# Nanobody variants against UPF0235 protein DTL42_04185

The target is UPF0235 protein DTL42_04185 from Pirellulaceae.

Target sequence: MNVNVQPHPLGCVLEIKAQPGARKTELRGLQAGSLKVCVTEVAEKGKANKAIVNFLRKTWKLRGSQLEILSGETSSQKKLLIRNVSPEALVELLIASGVTES

Starting nanobody, numbered sequentially along the chain: EVQLVESGGGLVQPGGSLTLSCAASGFISRIGVTAWYRQAPGKKRELVAGIASIGFTFYADSVKGRFTISRDNAKNSVYLQMNSLRAEDTAVYYCAAYLKLTTRRLQKEVYWGQGTLVTVSS

Here is the predicted structure of the unmutated complex.
Amino acid sequence: MNVNVQPHPLGCVLEIKAQPGARKTELRGLQAGSLKVCVTEVAEKGKANKAIVNFLRKTWKLRGSQLEILSGETSSQKKLLIRNVSPEALVELLIASGVTES
Amino acid sequence: EVQLVESGGGLVQPGGSLTLSCAASGFISRIGVTAWYRQAPGKKRELVAGIASIGFTFYADSVKGRFTISRDNAKNSVYLQMNSLRAEDTAVYYCAAYLKLTTRRLQKEVYWGQGTLVTVSS
Repeated sequence: MNVNVQPHPLGCVLEIKAQPGARKTELRGLQAGSLKVCVTEVAEKGKANKAIVNFLRKTWKLRGSQLEILSGETSSQKKLLIRNVSPEALVELLIASGVTES
Repeated sequence: EVQLVESGGGLVQPGGSLTLSCAASGFISRIGVTAWYRQAPGKKRELVAGIASIGFTFYADSVKGRFTISRDNAKNSVYLQMNSLRAEDTAVYYCAAYLKLTTRRLQKEVYWGQGTLVTVSS
């Protein structure tokens, strides 16, 4: 199972596929190497983006400043910078939180 | 290369507590994540809790606040403290160990214990 995680000088970059307006906020496994992230907030005025960042921060017990959307602010396909987390550590976070095989 | 043995299951009344243990042996330094799963009759196996070698812990929503996962490195063991048990917690509980991987790959190699039965019944 492959996940699209790239090293970055400040940590790592994770590719996500966002699903705004979902019934439930949750992780939904992988799609083509991107982590599927569902949030109940709609894709309007950055509400979904803020919800995604807050959800992942809480799920992985990270500081708010550790997570930043690098690209795809208006797209379902996004790149997320995760500061101070190595690619190897991110893989452990994914597995421990139930993202293993789809 | 990694062997896991679960223990601590049994019969308990609703509201009671149990501690499950997962003792690891073999090439244990290669374990990246240890997790507890459970499977009730007629249901799919589900993740209950996980603990990463970096210290991160995770809990399924259904057990959050009631269950605690911990690790004792001196005994090469991972524990699941289960409090405020309910009938819906009745299941066979399995310990799983995922090996450390290189960047960009999720773990394919997983080792399973034999399981330990937890029955919550009045």

All structures and outcomes described here are computed predictions, and none has been measured experimentally.

## 1. K108V

With K108V in CDR3, the modelled interface improves. Lys108 only grazes target Met1 and Glu101, whereas valine packs against Met1, a contact that binder Leu106 gives up. A compact nonpolar side chain probably suits this spot better than a flexible, charged one. This variant becomes the running best.

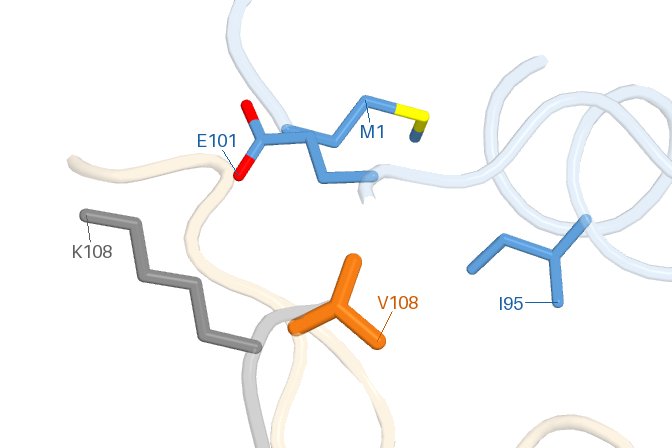
K108V with target Met1, Ile95 and Glu101, showing the old side chain in gray, the new one in orange and target residues in blue. Here and below, any dashes link polar atoms that lie close in one sampled model; the discussion ignores those that don't recur across predictions.

## 2. G32L

Adding G32L in CDR1 makes the modelled interface deteriorate sharply. Gly32 lightly brushes target Glu92, and with leucine the nanobody has no reliable placement. There may be too little room for a large side chain in this design.

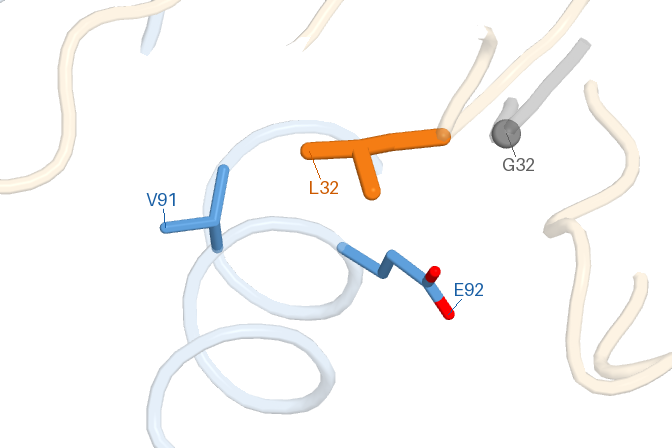
G32L beside target Val91 and Glu92.

## 3. G32Y

G32Y causes a large deterioration of the modelled interface. Replacing the glycine near target Glu92 with an aromatic ring leaves the docking uncertain, again consistent with crowding. The running best still carries only K108V.

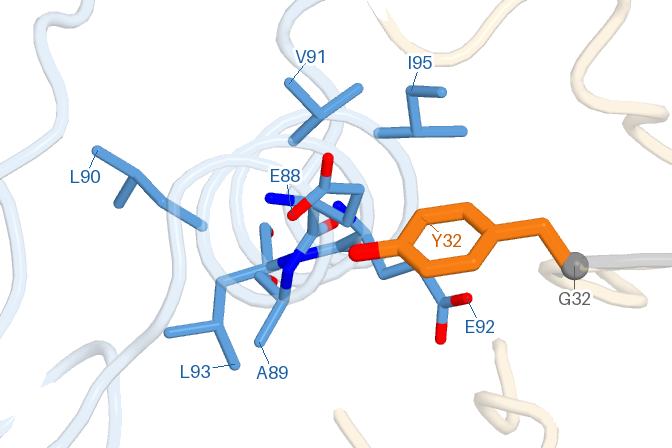
G32Y laid onto the earlier design's pose, with target residues including Glu88, Val91, Glu92 and Ile95.

## 4. L101A

L101A in CDR3 improves the modelled interface. Leu101 makes only glancing contact with target Glu88 and Val91, while alanine settles against Val91, perhaps because a smaller residue lets the loop sit closer. Binder Ala52 loses its packing with target Glu92. The running best is now K108V+L101A.

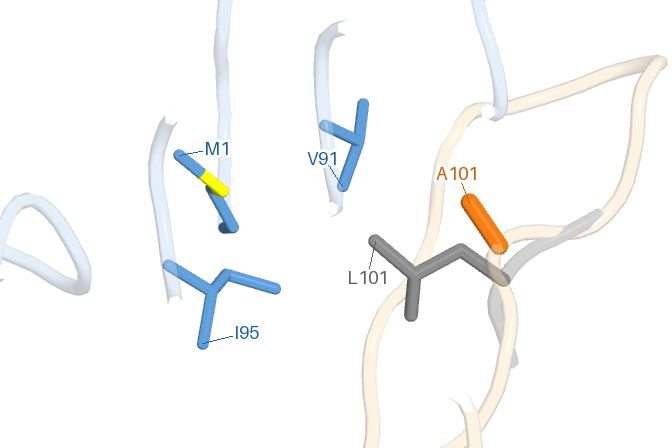
L101A with target Met1, Val91 and Ile95.

## 5. F56L

With F56L in CDR2, the modelled interface deteriorates severely. Phe56 rests against target Thr59, Trp60, Lys61, Leu93 and Ala96, and the leucine variant cannot be placed with confidence. Leucine is hydrophobic too, so the patch seems to need the ring's breadth or flat shape.

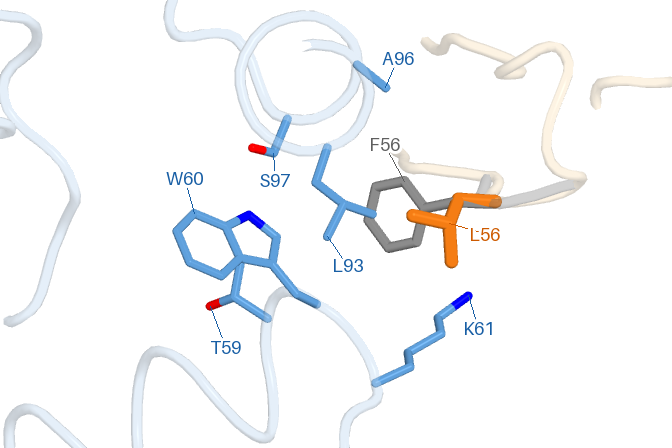
F56L superimposed on the earlier design's pose, among target residues including Trp60, Leu93 and Ala96.

## 6. I54K

I54K in CDR2 leaves the modelled interface far worse. Ile54 packs against target Ala89, Glu92 and Leu93, and its backbone hydrogen-bonds to Glu92. Lysine gives no dependable pose despite the nearby acid, plausibly because it brings charge into a largely nonpolar contact.

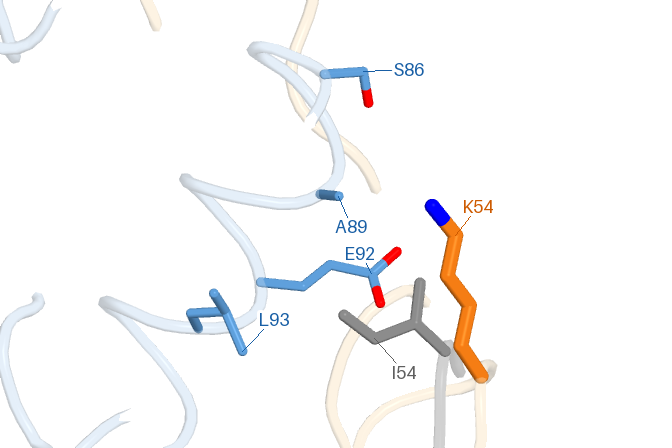
I54K laid onto the earlier design's pose, with target Ser86, Ala89, Glu92 and Leu93.

## 7. F56Y

Under F56Y, the modelled interface deteriorates greatly. Tyrosine adds just a hydroxyl to the ring that lies against target Trp60 and Leu93, yet the pose becomes uncertain. The site may offer that hydroxyl neither space nor a partner.

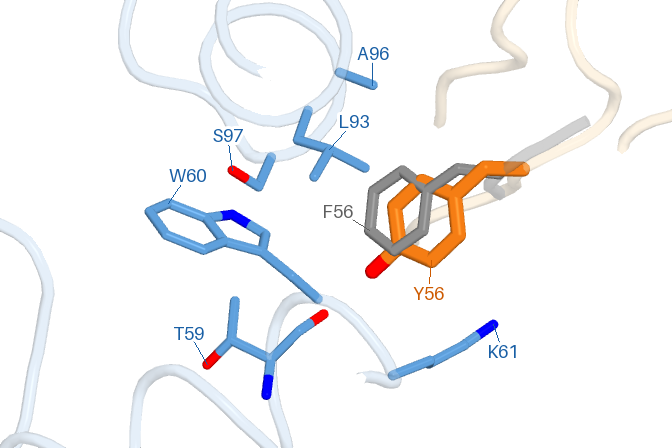
F56Y overlaid on the earlier design's pose, with target residues including Thr59, Trp60, Lys61 and Leu93.

## 8. G32L

When G32L is made on K108V+L101A, the modelled interface improves. Leu32 packs against target Glu92, which glycine hardly reaches. Binder Leu106 gains contact with target Glu88, and binder Gln107 forms hydrogen bonds to target Asn2 and the Met1 backbone.

Only L101A separates this variant from variant 2, so shrinking binder residue 101 may free the space that Leu32 needs. The running best becomes K108V+L101A+G32L.

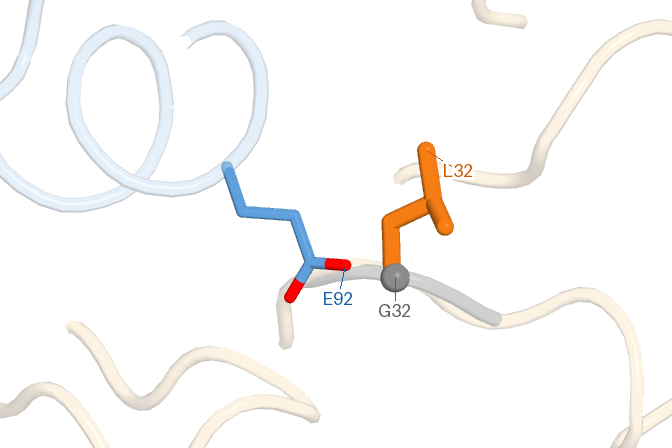
G32L next to target Glu92.

## 9. T103G

T103G in CDR3 leaves the modelled interface essentially unchanged. Neither threonine nor glycine makes lasting contact with the target, which likely explains the indifference. The change is not carried forward.

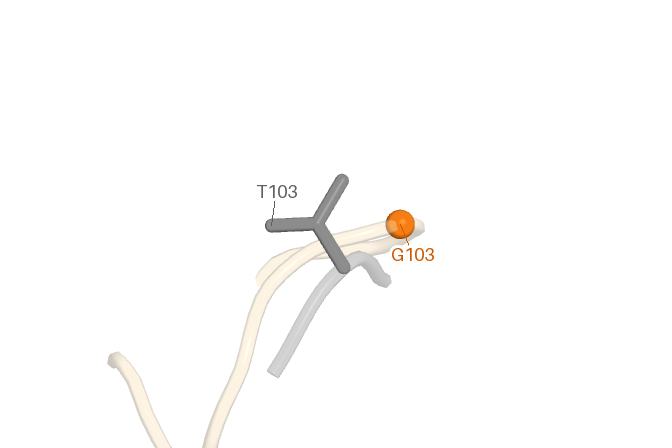
T103G, with no target residue close enough to be drawn.

## 10. V33I

V33I in CDR1 brings a steep deterioration in the modelled interface. Val33 sits against Glu92, Ile95 and Ala96 on the target helix, while the isoleucine variant has no trustworthy placement. Such sensitivity to one extra carbon suggests a snug fit.

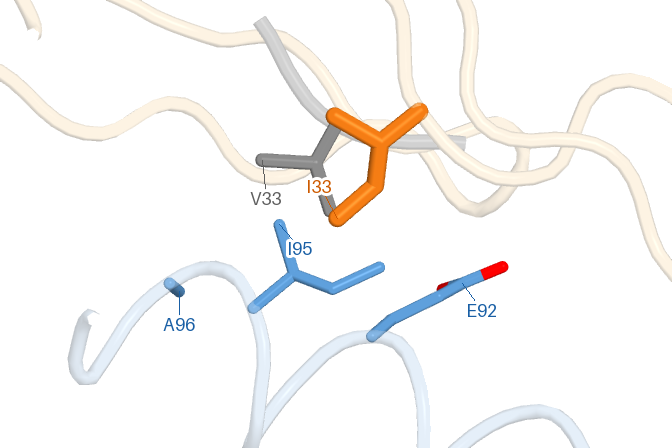
V33I with target Glu92, Ile95 and Ala96.

## 11. Q107T

With Q107T in CDR3, the modelled interface deteriorates heavily. Threonine keeps the hydrogen bond that Gln107 makes to target Asn2 but loses the one to the Met1 backbone. It is probably too short to reach both.

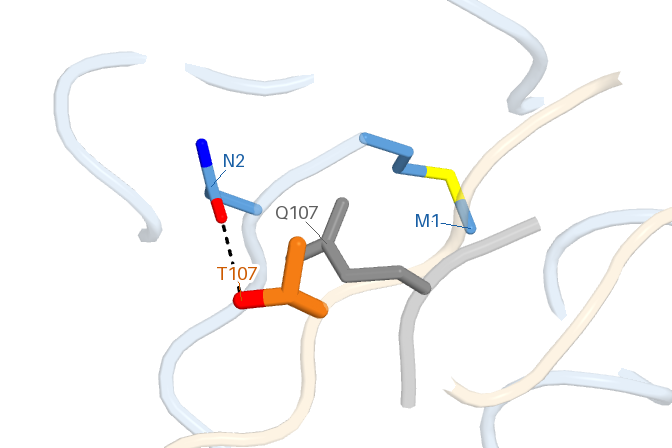
Q107T beside target Met1 and Asn2.

## 12. Q107I

Q107I makes the modelled interface much worse. Isoleucine has no polar side-chain group and merely skims target Met1 and Asn2, so both hydrogen bonds disappear. Binder Leu106 also loses its packing against target Glu88, which may add to the cost.

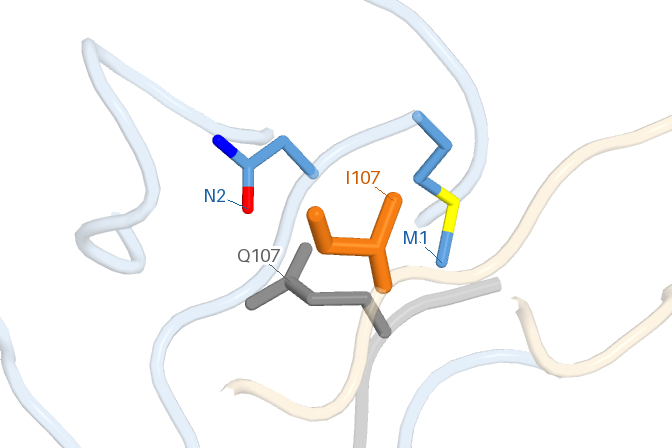
Q107I with target Met1 and Asn2, the old binder laid onto the new pose.

## 13. Y98M

After Y98M in CDR3, the modelled interface deteriorates sharply. Tyr98 lies against target Ile95 and Thr100, and with methionine the docking is unresolved. A flexible chain may be a poor substitute for the broad, rigid ring.

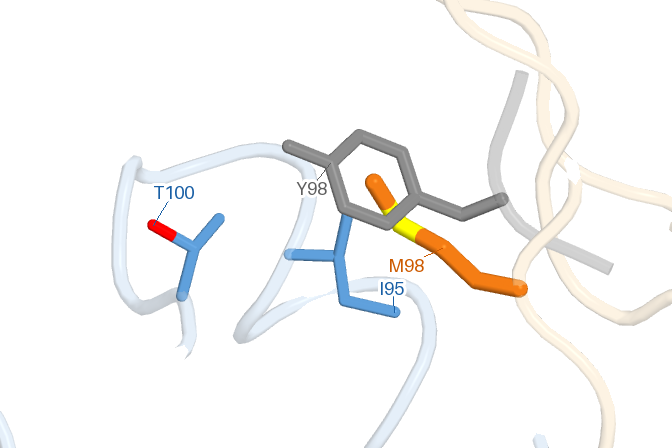
Y98M with target Ile95 and Thr100.

## 14. Q107E

With Q107E, the modelled interface holds about steady. Glutamate loses the hydrogen bond to target Asn2, but keeps the one to the Met1 backbone and packs against Met1. Taken with the threonine and isoleucine variants, this suggests that the backbone bond matters more. The running best retains Gln107.

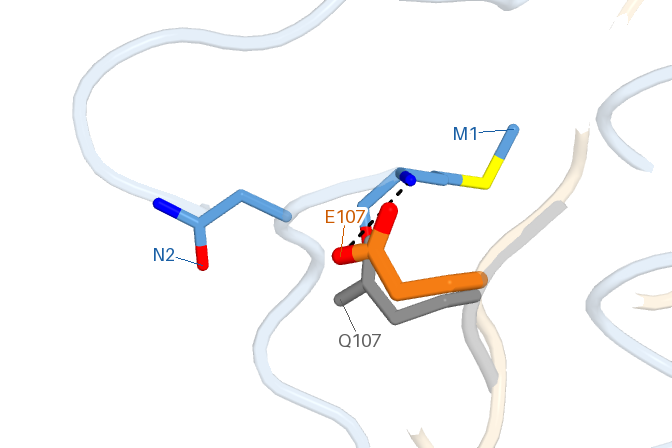
Q107E next to target Met1 and Asn2.

## 15. L32H

L32H produces a large deterioration of the modelled interface. Leucine's packing against target Glu92 gives way to an uncertain pose. Even with Ala101 in the binder, a rigid, polar ring may fit this space poorly.

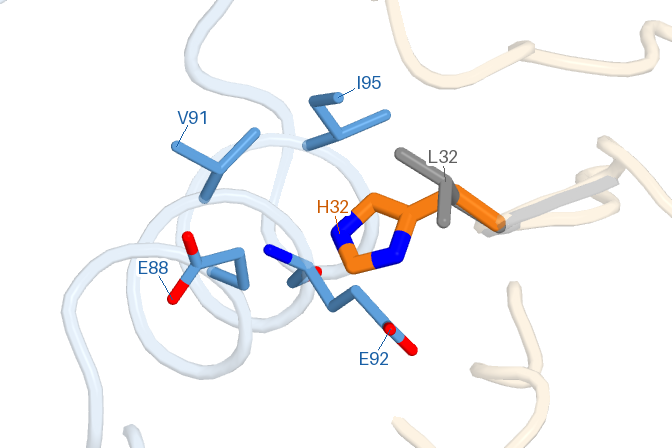
L32H laid onto the earlier design's pose, with target Glu88, Val91, Glu92 and Ile95.

## 16. S53A

With S53A in CDR2, the modelled interface deteriorates severely. Ser53 hydrogen-bonds to target Glu92 through both backbone and side chain, and the alanine variant cannot be reliably positioned. The hydroxyl probably helps satisfy a carboxylate that the binder partly shields from water.

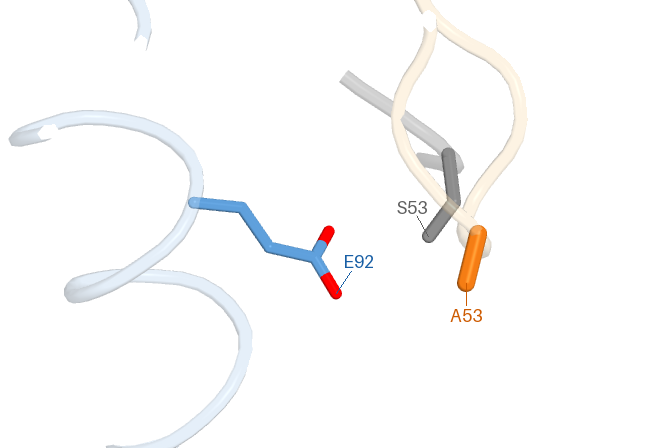
S53A beside target Glu92.

## 17. V33Y

V33Y leaves the modelled interface far poorer. Valine's contacts with target Glu92, Ile95 and Ala96 are replaced by no convincing arrangement. As with isoleucine, excess bulk against the helix is the likely cause.

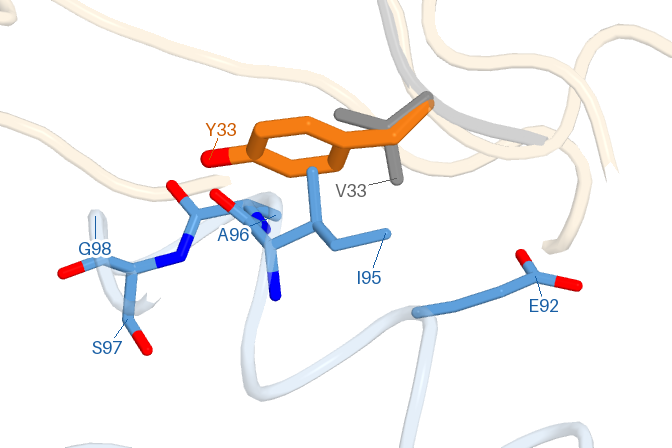
V33Y superimposed on the earlier design's pose, with target residues including Glu92, Ile95 and Ala96.

## 18. F56G

F56G makes the modelled interface deteriorate greatly. Glycine keeps none of the ring's contacts around target Trp60 and Leu93, and the pose shifts. Binder Leu32 moves from target Glu92 to Glu88, binder Val33 loses target Ala96, and framework Leu47 trades target Ser97 for Ile95 and Ala96. Phe56 thus appears to hold the nanobody in register.

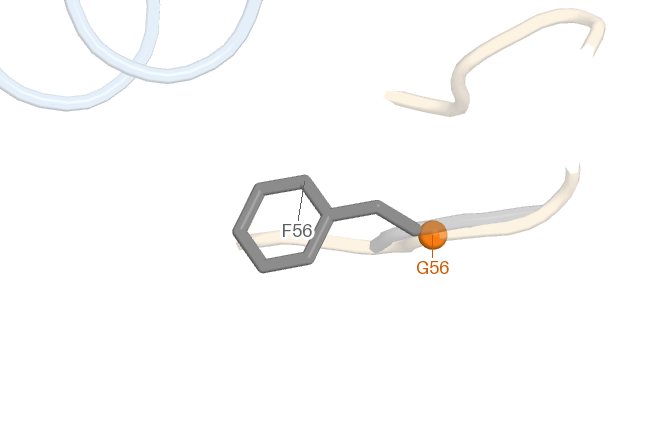
F56G with the old binder laid onto the new pose and no target residue near enough to be drawn.

## The overall best design

The best design is variant 8, K108V+L101A+G32L. Its modelled interface is confidently predicted and greatly improved over the start.

Final sequence: EVQLVESGGGLVQPGGSLTLSCAASGFISRILVTAWYRQAPGKKRELVAGIASIGFTFYADSVKGRFTISRDNAKNSVYLQMNSLRAEDTAVYYCAAYLKATTRRLQVEVYWGQGTLVTVSS

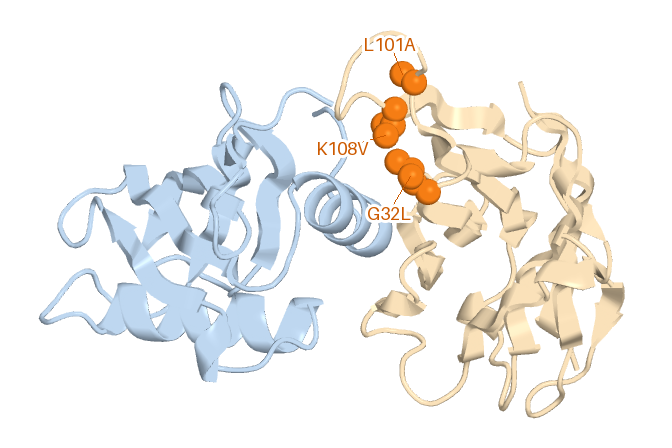
The whole final complex, with the target in pale blue, the binder in pale orange and side chains that differ from the start as orange spheres.

## What this target wants from a binder

The predictions favor a binder that fits closely along the target helix from Pro87 to Ser97. Target Glu92 is central, taking hydrogen bonds from binder Ser53 and the Ile54 backbone while Leu32, Val33 and Ala52 pack around it. On the binder, the preferred side chains are a small hydroxyl at 53, a nonpolar chain at 54 and valine at 33. Two binder rings also appear essential: Phe56 against target Trp60 and Leu93, and Tyr98 against target Ile95 and Thr100.

In CDR3, the models favor alanine at 101 and valine at 108, which rests on target Ile95 in the final design. Binder position 107 suits glutamine or glutamate, both able to reach the backbone of target Met1. Binder Arg105 forms a salt bridge with target Glu88, and binder Leu106 covers target Pro87, Glu88 and Val91, though no variant tests either position.

The predictions disfavor extra bulk at binder position 33, lysine at 54, loss of the Ser53 hydroxyl, threonine or isoleucine at 107, and every tested replacement of Phe56 or Tyr98. At position 32, both rings tried fare badly, and leucine is favored only once Leu101 is trimmed to alanine.